A binder for this site on a bacterial ArsR-family regulatory protein from Actinomycetes has to satisfy several kinds of chemistry at once. The target's helices present small alanines and serines alongside valines, a glutamine and charged side chains, while a nearby loop displays an arginine. The problem is to cover the nonpolar surface without leaving the polar groups cut off from water and short of partners.

Target sequence: MTMNQQGCVPGTGAAEALFRSLSDGTRLAIVRRLAEGEARVSDLVERLGSAQSTISAHVACLRDCGLVEGRPEGRQVFYRLARPELLDLLASAERLLEATGEAVALCPEYGVATVHE

Starting sequence of the 90-residue minibinder: HLSKKEKMEIRLEEMKEKEKQLQELLDKDKANGASEDDIENTEFLLEDVKDFVKMAQEFIEAVDNGEEPDNEGMLVLWFRVLKDQANRVL

Predicted starting complex, target first:
């Protein structure tokens, strides 16, 4: 496939990067919380319980990728999901997991990588 | 033709300057009775800046030891956000 003004990137590299980014458990938790509404980084730290530097750095990554944006208000910044398409993606992923999640979790290839509880 | 170490040293020095300025702002705000929300926000940002400084120093040391730290990308992105936030407050 050739790149053009309407084009897509050759291969699957961009899709791989997107899903690799979302496969981080902390980043996914941040995205899911922001799907509920805006939050400051301090609100995310309180909600998720991870170290402050960890949450702040993941939010920075999400912002620079264009998945999250900040709304300044005084000295504070309220973050929100920048892309409604991300909400649709998450909803679709949840529907898929309802249909196939047990099969994926029990798969010898993927289930071995899962931490059992 | 700056190395990844030299680029991180530049970021480290810039963030050390922001740390100093944020500490001065925090001290001034406490003395002047700024709102609790403003003080807490500045304290939160200052802690992030201090954490960045520590992690940037550790990155530089790891590179000096011949290691290949895997957090360069994260530090670069985090630097950009912290710089923007510090400039907004300062």
């Amino acid at each position: 496939m050739t790149m053009n003004q309407q084009g897509c990137v050759p291969g699957t590299g961009a899709a791989e990067a997107l899903f690799r980014s979302l496969s981080d458990g902390t980043r996914l938790a941040i995205v899911r919380r922001l799907a509920e509404g805006e939050a400051r980084v301090s609100d995310l730290v309180e909600r998720l319980g991870s170290a402050q530097s960890t949450i702040s750095a993941h939010v920075a990554c999400l912002r620079d990728c264009g998945l999250v944006e900040g709304r300044p208000e005084g000295r504070q910044v309220f973050y929100r999901l920048a892309r409604p398409e991300l909400l649709d993606l998450l909803a679709s992923a949840e529907r898929l997991l309802e249909a196939t999640g047990e099969a994926v979790a029990l798969c010898p290839e993927y289930g071995v990588a899962t931490v059992h509880e | 033709h700056l190395s990844k170490k030299e680029k991180m040293e530049i970021r480290l020095e810039e963030m050390k300057e922001k740390e100093k300025q944020l500490q001065e702002l925090l001290d001034k705000d406490k003395a002047n009775g700024a709102s609790e929300d403003d003080i807490e926000n500045t304290e939160f940002l200052l802690e992030d800046v201090k954490d960045f400084v520590k992690m940037a120093q550790e990155f530089i040391e790891a590179v000096d030891n011949g290691e290949e730290p895997d957090n360069e990308g994260m530090l670069v992105l985090w630097f950009r956000v912290l710089k923007d936030q510090a400039n907004r407050v300062l």

The binder's first two helices meet target Arg75 in the loop, and its second helix continues past target Val41, Gln52 and Ser53. Its third helix lies along the target helix that carries Ser56, Ala57, Ala60 and Asp64, then reaches back toward the loop. All structures and binding effects described here come from computation, not from measurement. Each trial makes one substitution in the working design, the best variant so far, and is compared with it.

## Trial 1: W78Q

W78Q, in the binder's third helix, gives a large predicted loss. Trp78 lies against target Ser53, Ser56 and Ala57, whose short side chains leave room for a broad ring. With glutamine, the complex cannot be modelled reliably, so its contacts are unknown, but a flexible amide is probably a poor cover for this patch.

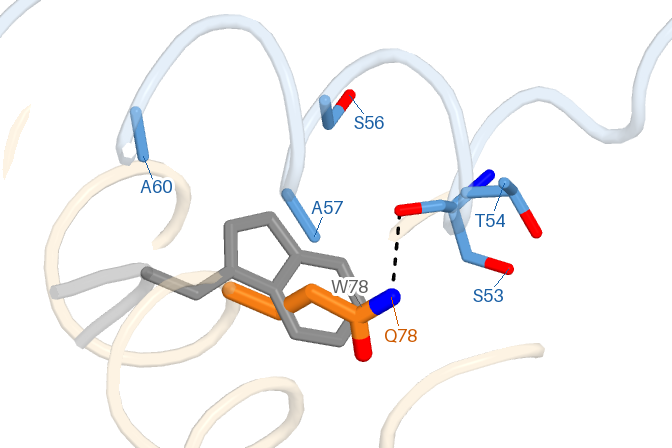
W78Q, with the old side chain in gray, the new one in orange, and target Ser53, Thr54, Ser56, Ala57 and Ala60 in blue. These views use one predicted model apiece and draw its polar contacts as dashes; the description keeps to bonds found in a majority of the models.

## Trial 2: W78A

Computed binding also goes down sharply with W78A. A methyl group replaces the side chain that spanned target Ser53, Ser56 and Ala57, and again no dependable bound structure emerges. Since alanine adds no polar group, the missing ring is the likelier common cause of both losses. Trp78 stays.

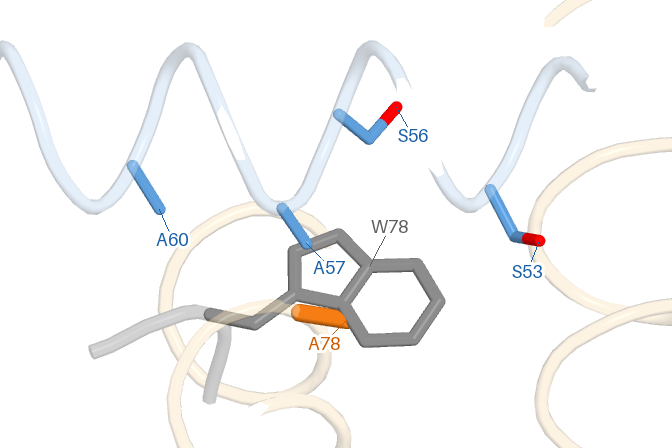
W78A beside target Ser53, Ser56, Ala57 and Ala60.

## Trial 3: D51Y

With D51Y, in the second helix, predicted affinity is lower. Aspartate and tyrosine both rest against target Ser53, so the larger side chain finds no new partner. The contacts do not explain the loss, and the binder keeps Asp51.

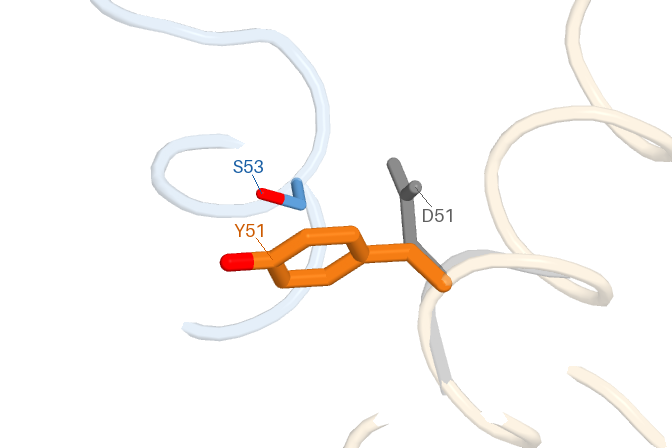
D51Y next to target Ser53.

## Trial 4: E47Q

E47Q, a turn earlier in the same helix, is predicted to be advantageous. Glutamine sits against target Gln52 just as glutamate does, with nearly the same shape but no charge. One possible benefit is less crowding of negative charge near binder Asp48 and Asp51. The gain comes even though a salt bridge elsewhere, between binder Arg80 and target Asp64, disappears. E47Q enters the working design.

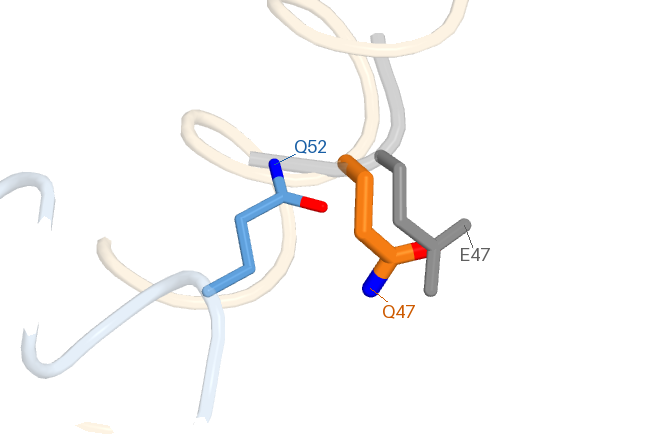
E47Q alongside target Gln52.

## Trial 5: L25F

L25F, in the first helix, leaves predicted affinity about the same. Leu25 only grazes target Arg75, whereas phenylalanine settles against it. Aromatic rings often pair well with arginine, but the closer contact brings no evident benefit here, and leucine is retained.

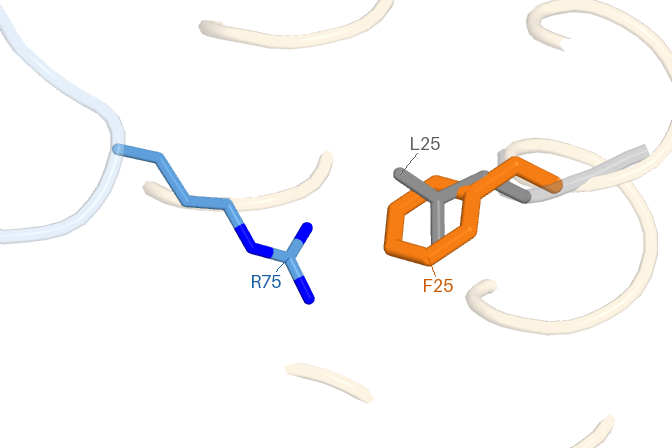
L25F near target Arg75.

## Trial 6: V89Y

Near the end of the third helix, V89Y is predicted to be tolerated, with no clear gain. Tyrosine keeps valine's contact with target Arg75 and adds a hydrogen bond to its backbone, while binder Gln85 picks up target Val77. However, binder Asn41 loses its packing with target Gln76, and binder Phe44 with target Val45. These changes may cancel, and the substitution is not kept.

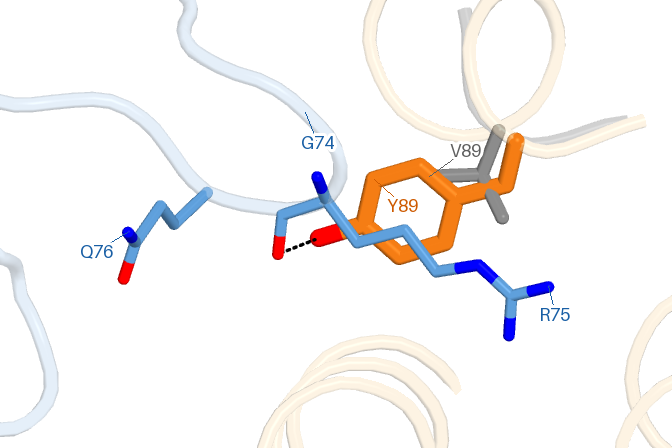
V89Y with target Gly74, Arg75 and Gln76.

## Trial 7: D38F

D38F, in the second helix, brings a predicted loss. Both residues lie against target Arg75, but only aspartate complements its charge, which may matter even though their starting salt bridge is absent from the working design. Binder Asn41 also loses its hydrogen bond to the Arg75 backbone, and binder Phe44 parts from target Val45. The salt bridge from binder Arg80 to target Asp64 returns without rescuing the variant, so Asp38 remains.

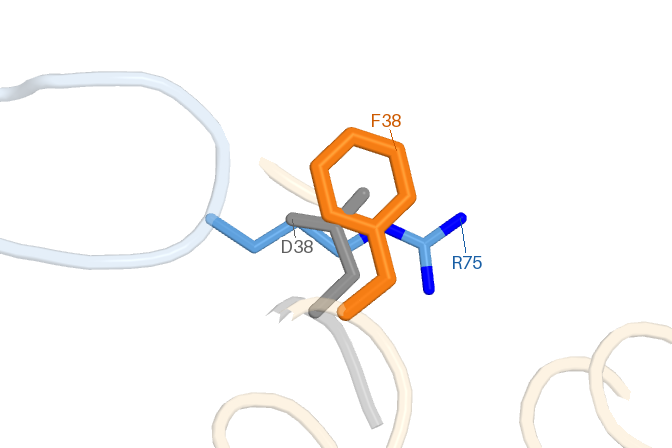
D38F beside target Arg75.

## Trial 8: F44N

Predicted affinity is far lower with F44N. From the middle of the second helix, Phe44 covers target Val41, Ser42, Val45 and Gln52, and its backbone forms a hydrogen bond with Gln52. Asparagine retains only the packing with Gln52, which binder Gln47 no longer touches. Uncovering the nonpolar valines is the likely cost, and a new hydrogen bond from binder Trp78 to target Ser56 does not repay it. Phe44 is kept.

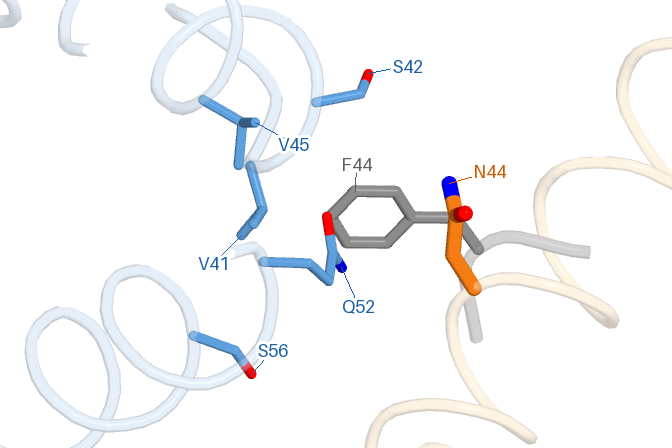
F44N among target Val41, Ser42, Val45, Gln52 and Ser56.

## Trial 9: W78F

W78F is predicted to be severely damaging. In the working design, Trp78 touches target Ala60 as well as Ser53, Ser56 and Ala57, whereas the phenylalanine variant cannot be placed with confidence. An aromatic ring alone appears insufficient. Tryptophan's greater area, its ring NH or both may be needed, and it stays.

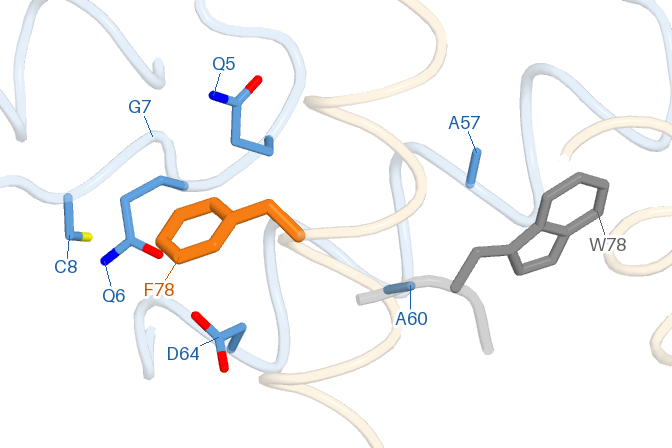
W78F laid onto the earlier design's pose, with target Gln5, Gln6, Gly7, Cys8, Ala57, Ala60 and Asp64.

## Trial 10: D29R

Computed binding goes down steeply with D29R, in the first helix. Asp29 forms a salt bridge with target Arg75, and the variant has no trustworthy bound arrangement to compare. Reversing the charge plausibly turns attraction into repulsion, beside a target residue that all the binder's helices approach. The working design keeps its aspartate.

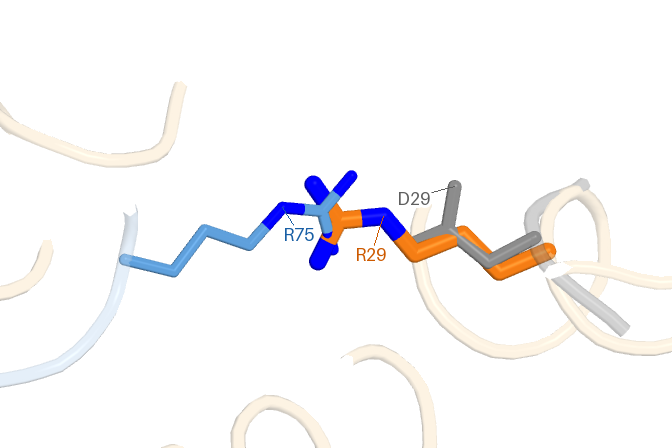
D29R superimposed on the earlier design's pose, with target Arg75.

## Trial 11: N41Y

N41Y, in the second helix, makes little difference to computed binding. Tyrosine still lies against target Arg75 and Gln76, but lacks asparagine's hydrogen bond to the Arg75 backbone. Elsewhere, the backbone of binder Asp37 bonds to target Gln76, binder Arg88 shifts from target Pro72 to Arg75, and binder Phe44 leaves target Val45. This region seems able to trade contacts at little cost. Asn41 is retained.

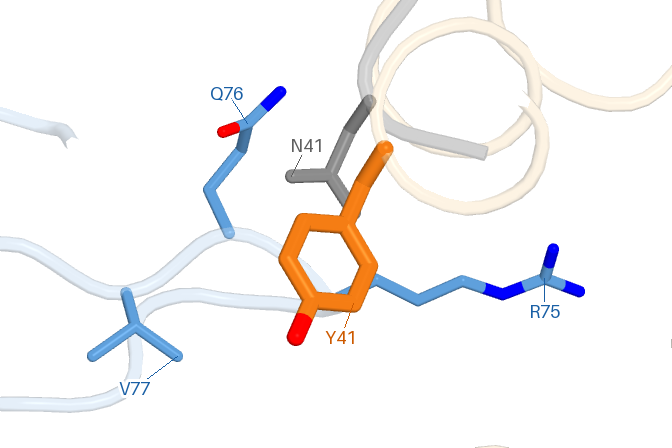
N41Y next to target Arg75, Gln76 and Val77.

## Trial 12: M74W

A large predicted loss follows M74W, early in the third helix. Methionine and tryptophan both touch target Ala57, so the contacts give no clear reason. Perhaps the bulky, rigid ring fits poorly where a flexible chain can adapt. Met74 stays.

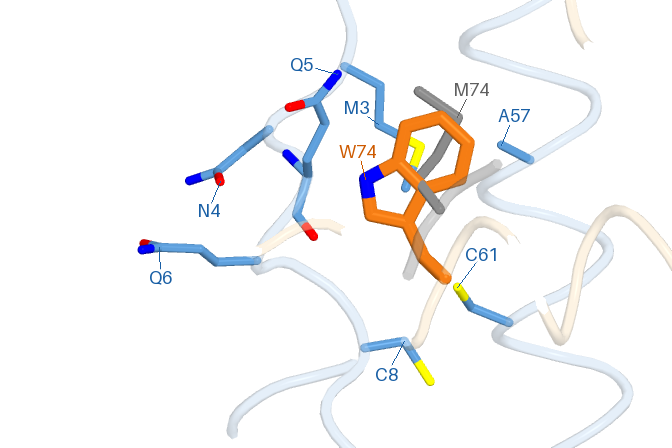
M74W with target Ala57, Cys61 and N-terminal residues including Met3 and Cys8.

## Trial 13: V81A

V81A, midway along the third helix, is predicted to be tolerated. Alanine preserves valine's contact with target Ala60, though binder Gln85 loses its hydrogen bond to target Tyr79. With computed binding essentially level, valine's extra methyl groups appear to contribute little. The working design is unchanged.

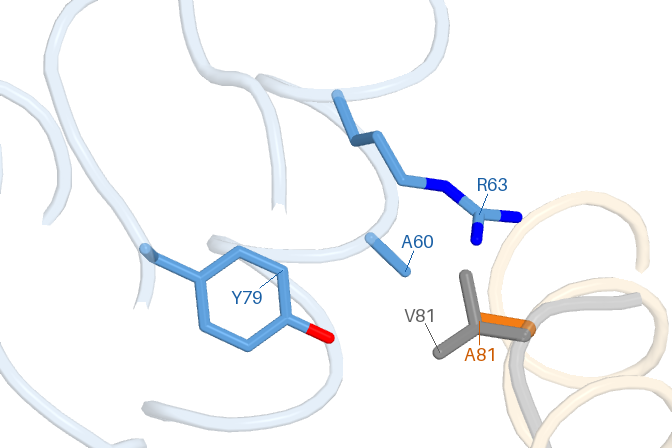
V81A facing target Ala60, Arg63 and Tyr79.

## Trial 14: V89E

With V89E, predicted affinity is much lower. Glutamate lies against target Arg75 as valine does, but forms no salt bridge with it; the one that appears is elsewhere, between binder Arg80 and target Asp64. Because tyrosine is tolerated here, size is an unlikely cause. The cost may lie in drawing a carboxylate partly out of water without pairing it. Val89 remains.

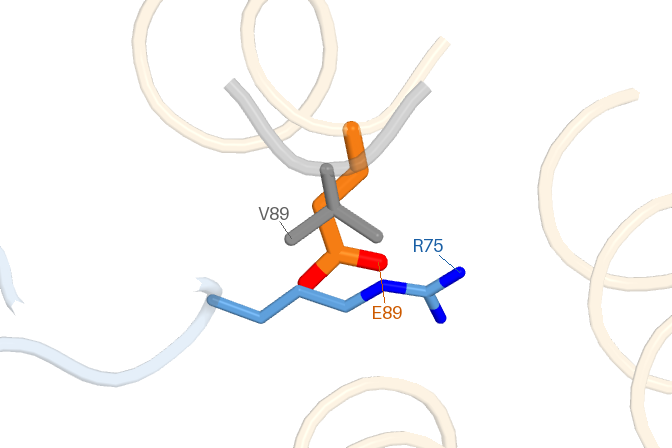
V89E beside target Arg75.

## Trial 15: D48L

D48L, in the second helix, is predicted to be highly damaging. Asp48 sits against target Gln52 and forms hydrogen bonds with both Gln52 and Ser56. Leucine has a similar branched shape but cannot make those bonds, and the variant yields no reliable model of the complex. These polar target side chains probably need a polar partner, and Asp48 is kept.

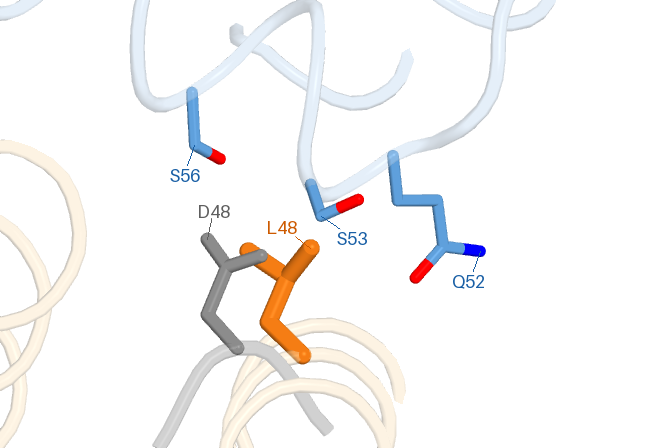
D48L with target Gln52, Ser53 and Ser56.

## Trial 16: V81M

Computed binding goes up with V81M. Where valine reaches only target Ala60, methionine extends across Ser56, Val59, Ala60 and Arg63, and the salt bridge from binder Arg80 to target Asp64 forms again. Together with the neutral result for alanine, this suggests that valine leaves space which a longer, flexible, nonpolar chain can fill. V81M joins E47Q in the working design.

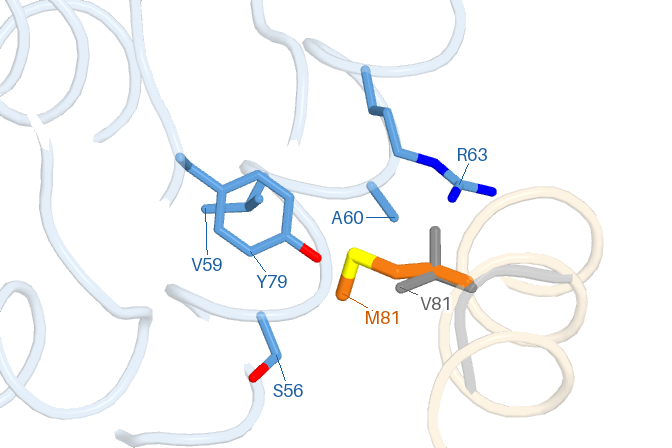
V81M among target Ser56, Val59, Ala60, Arg63 and Tyr79.

## Trial 17: W78H

W78H results in a predicted loss. Histidine holds on to target Ser53, Ser56 and Ala57 but falls short of Ala60. Binder Asp48 also loses its hydrogen bond to target Gln52, binder Arg80 its salt bridge to target Asp64, and binder Arg88 a hydrogen bond to the backbone of target Gly74.

The loss is milder than for the other replacements of Trp78, perhaps because histidine keeps both a flat ring and an NH. That comparison is uncertain, since the working design now includes Met81. Tryptophan is retained.

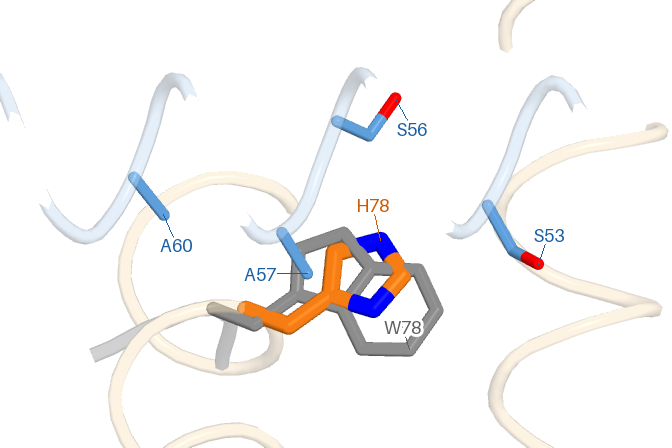
W78H beside target Ser53, Ser56, Ala57 and Ala60.

## Trial 18: D37E

Predicted affinity holds roughly steady with D37E, early in the second helix. Aspartate scarcely reaches target Gln76, while the longer glutamate forms a hydrogen bond with it. Binder Asn41 switches its hydrogen bond from the target Arg75 backbone to Gln76, binder Trp78 bonds to target Ser56, and binder Gln85 meets target Val77, but binder Arg88 releases target Gly74. New hydrogen bonds often just replace bonds to water, which may be the case here. The substitution is not carried forward.

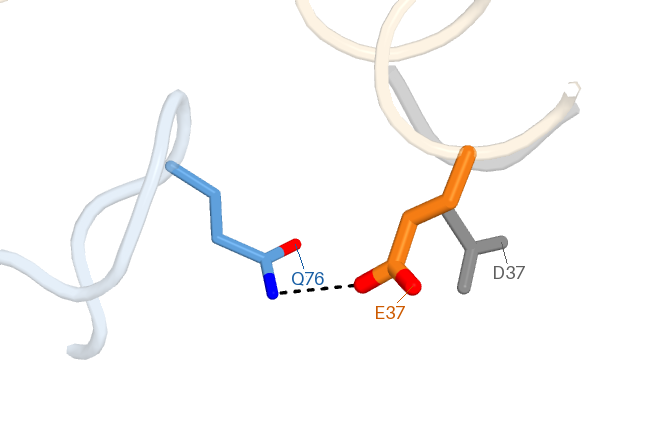
D37E near target Gln76.

## Trial 19: L77A

L77A, in the third helix, gives a predicted gain. Leucine touches target Cys61 and Asp64, and the smaller alanine reaches Ala60 as well. Binder Trp78 gains a hydrogen bond to target Ser56, and binder Met81 now meets target Tyr79, which suggests that removing bulk lets the helix settle closer.

Farther away, binder Asn41 trades its hydrogen bond to the target Arg75 backbone for one to Gln76, while binder Phe44 and Arg88 let go of target Val45 and Gly74, respectively. L77A is added to the working design.

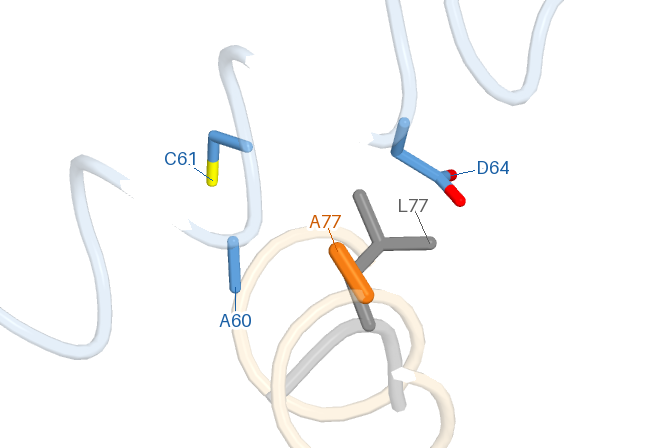
L77A facing target Ala60, Cys61 and Asp64.

## What the predictions favor

The best design overall is E47Q+L77A+V81M, with predicted affinity far higher than that of the starting design and a confidently modelled interface.

Final sequence: HLSKKEKMEIRLEEMKEKEKQLQELLDKDKANGASEDDIENTEFLLQDVKDFVKMAQEFIEAVDNGEEPDNEGMLVAWFRMLKDQANRVL

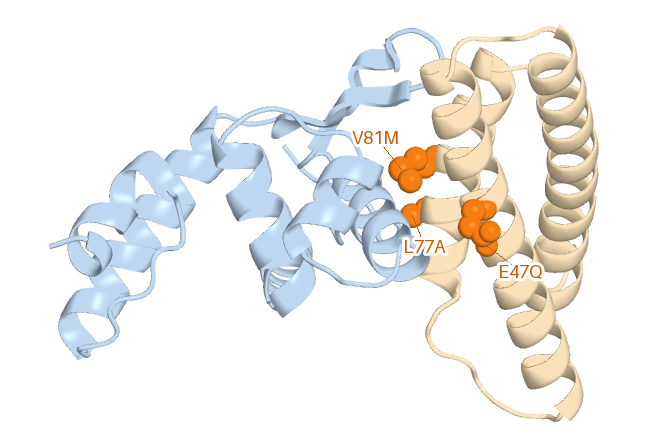
The whole final complex, with the target in pale blue, the binder in pale orange and the side chains of E47Q+L77A+V81M as orange spheres.

Along the binder's third helix, the predictions favor side chains sized closely to the target surface. Position 78 calls for tryptophan over the target's serines and alanines, and every replacement tried does worse. Position 81 does best with a long, flexible methionine reaching toward target Val59 and Tyr79, while position 77 prefers alanine to leucine and position 74 prefers methionine to tryptophan.

On the second helix, they favor a large nonpolar ring at position 44 against target Val41, and a hydrogen-bonding aspartate at 48 for target Gln52 and Ser56. Beside these, neutral glutamine is preferred to glutamate at 47, and aspartate to tyrosine at 51. Around target Arg75, the predictions support keeping the binder's acidic Asp29 and Asp38, with an uncharged residue such as valine or tyrosine at 89. The larger side chains tried at binder positions 25, 37 and 41 alter contacts without raising predicted affinity.

The changes to avoid, by these predictions, are shrinking binder Phe44 or Trp78, replacing its Asp38, Asp48 or Asp51 with nonpolar or aromatic residues, and placing a bulky ring at 74, a positive charge at 29 or a negative charge at 89.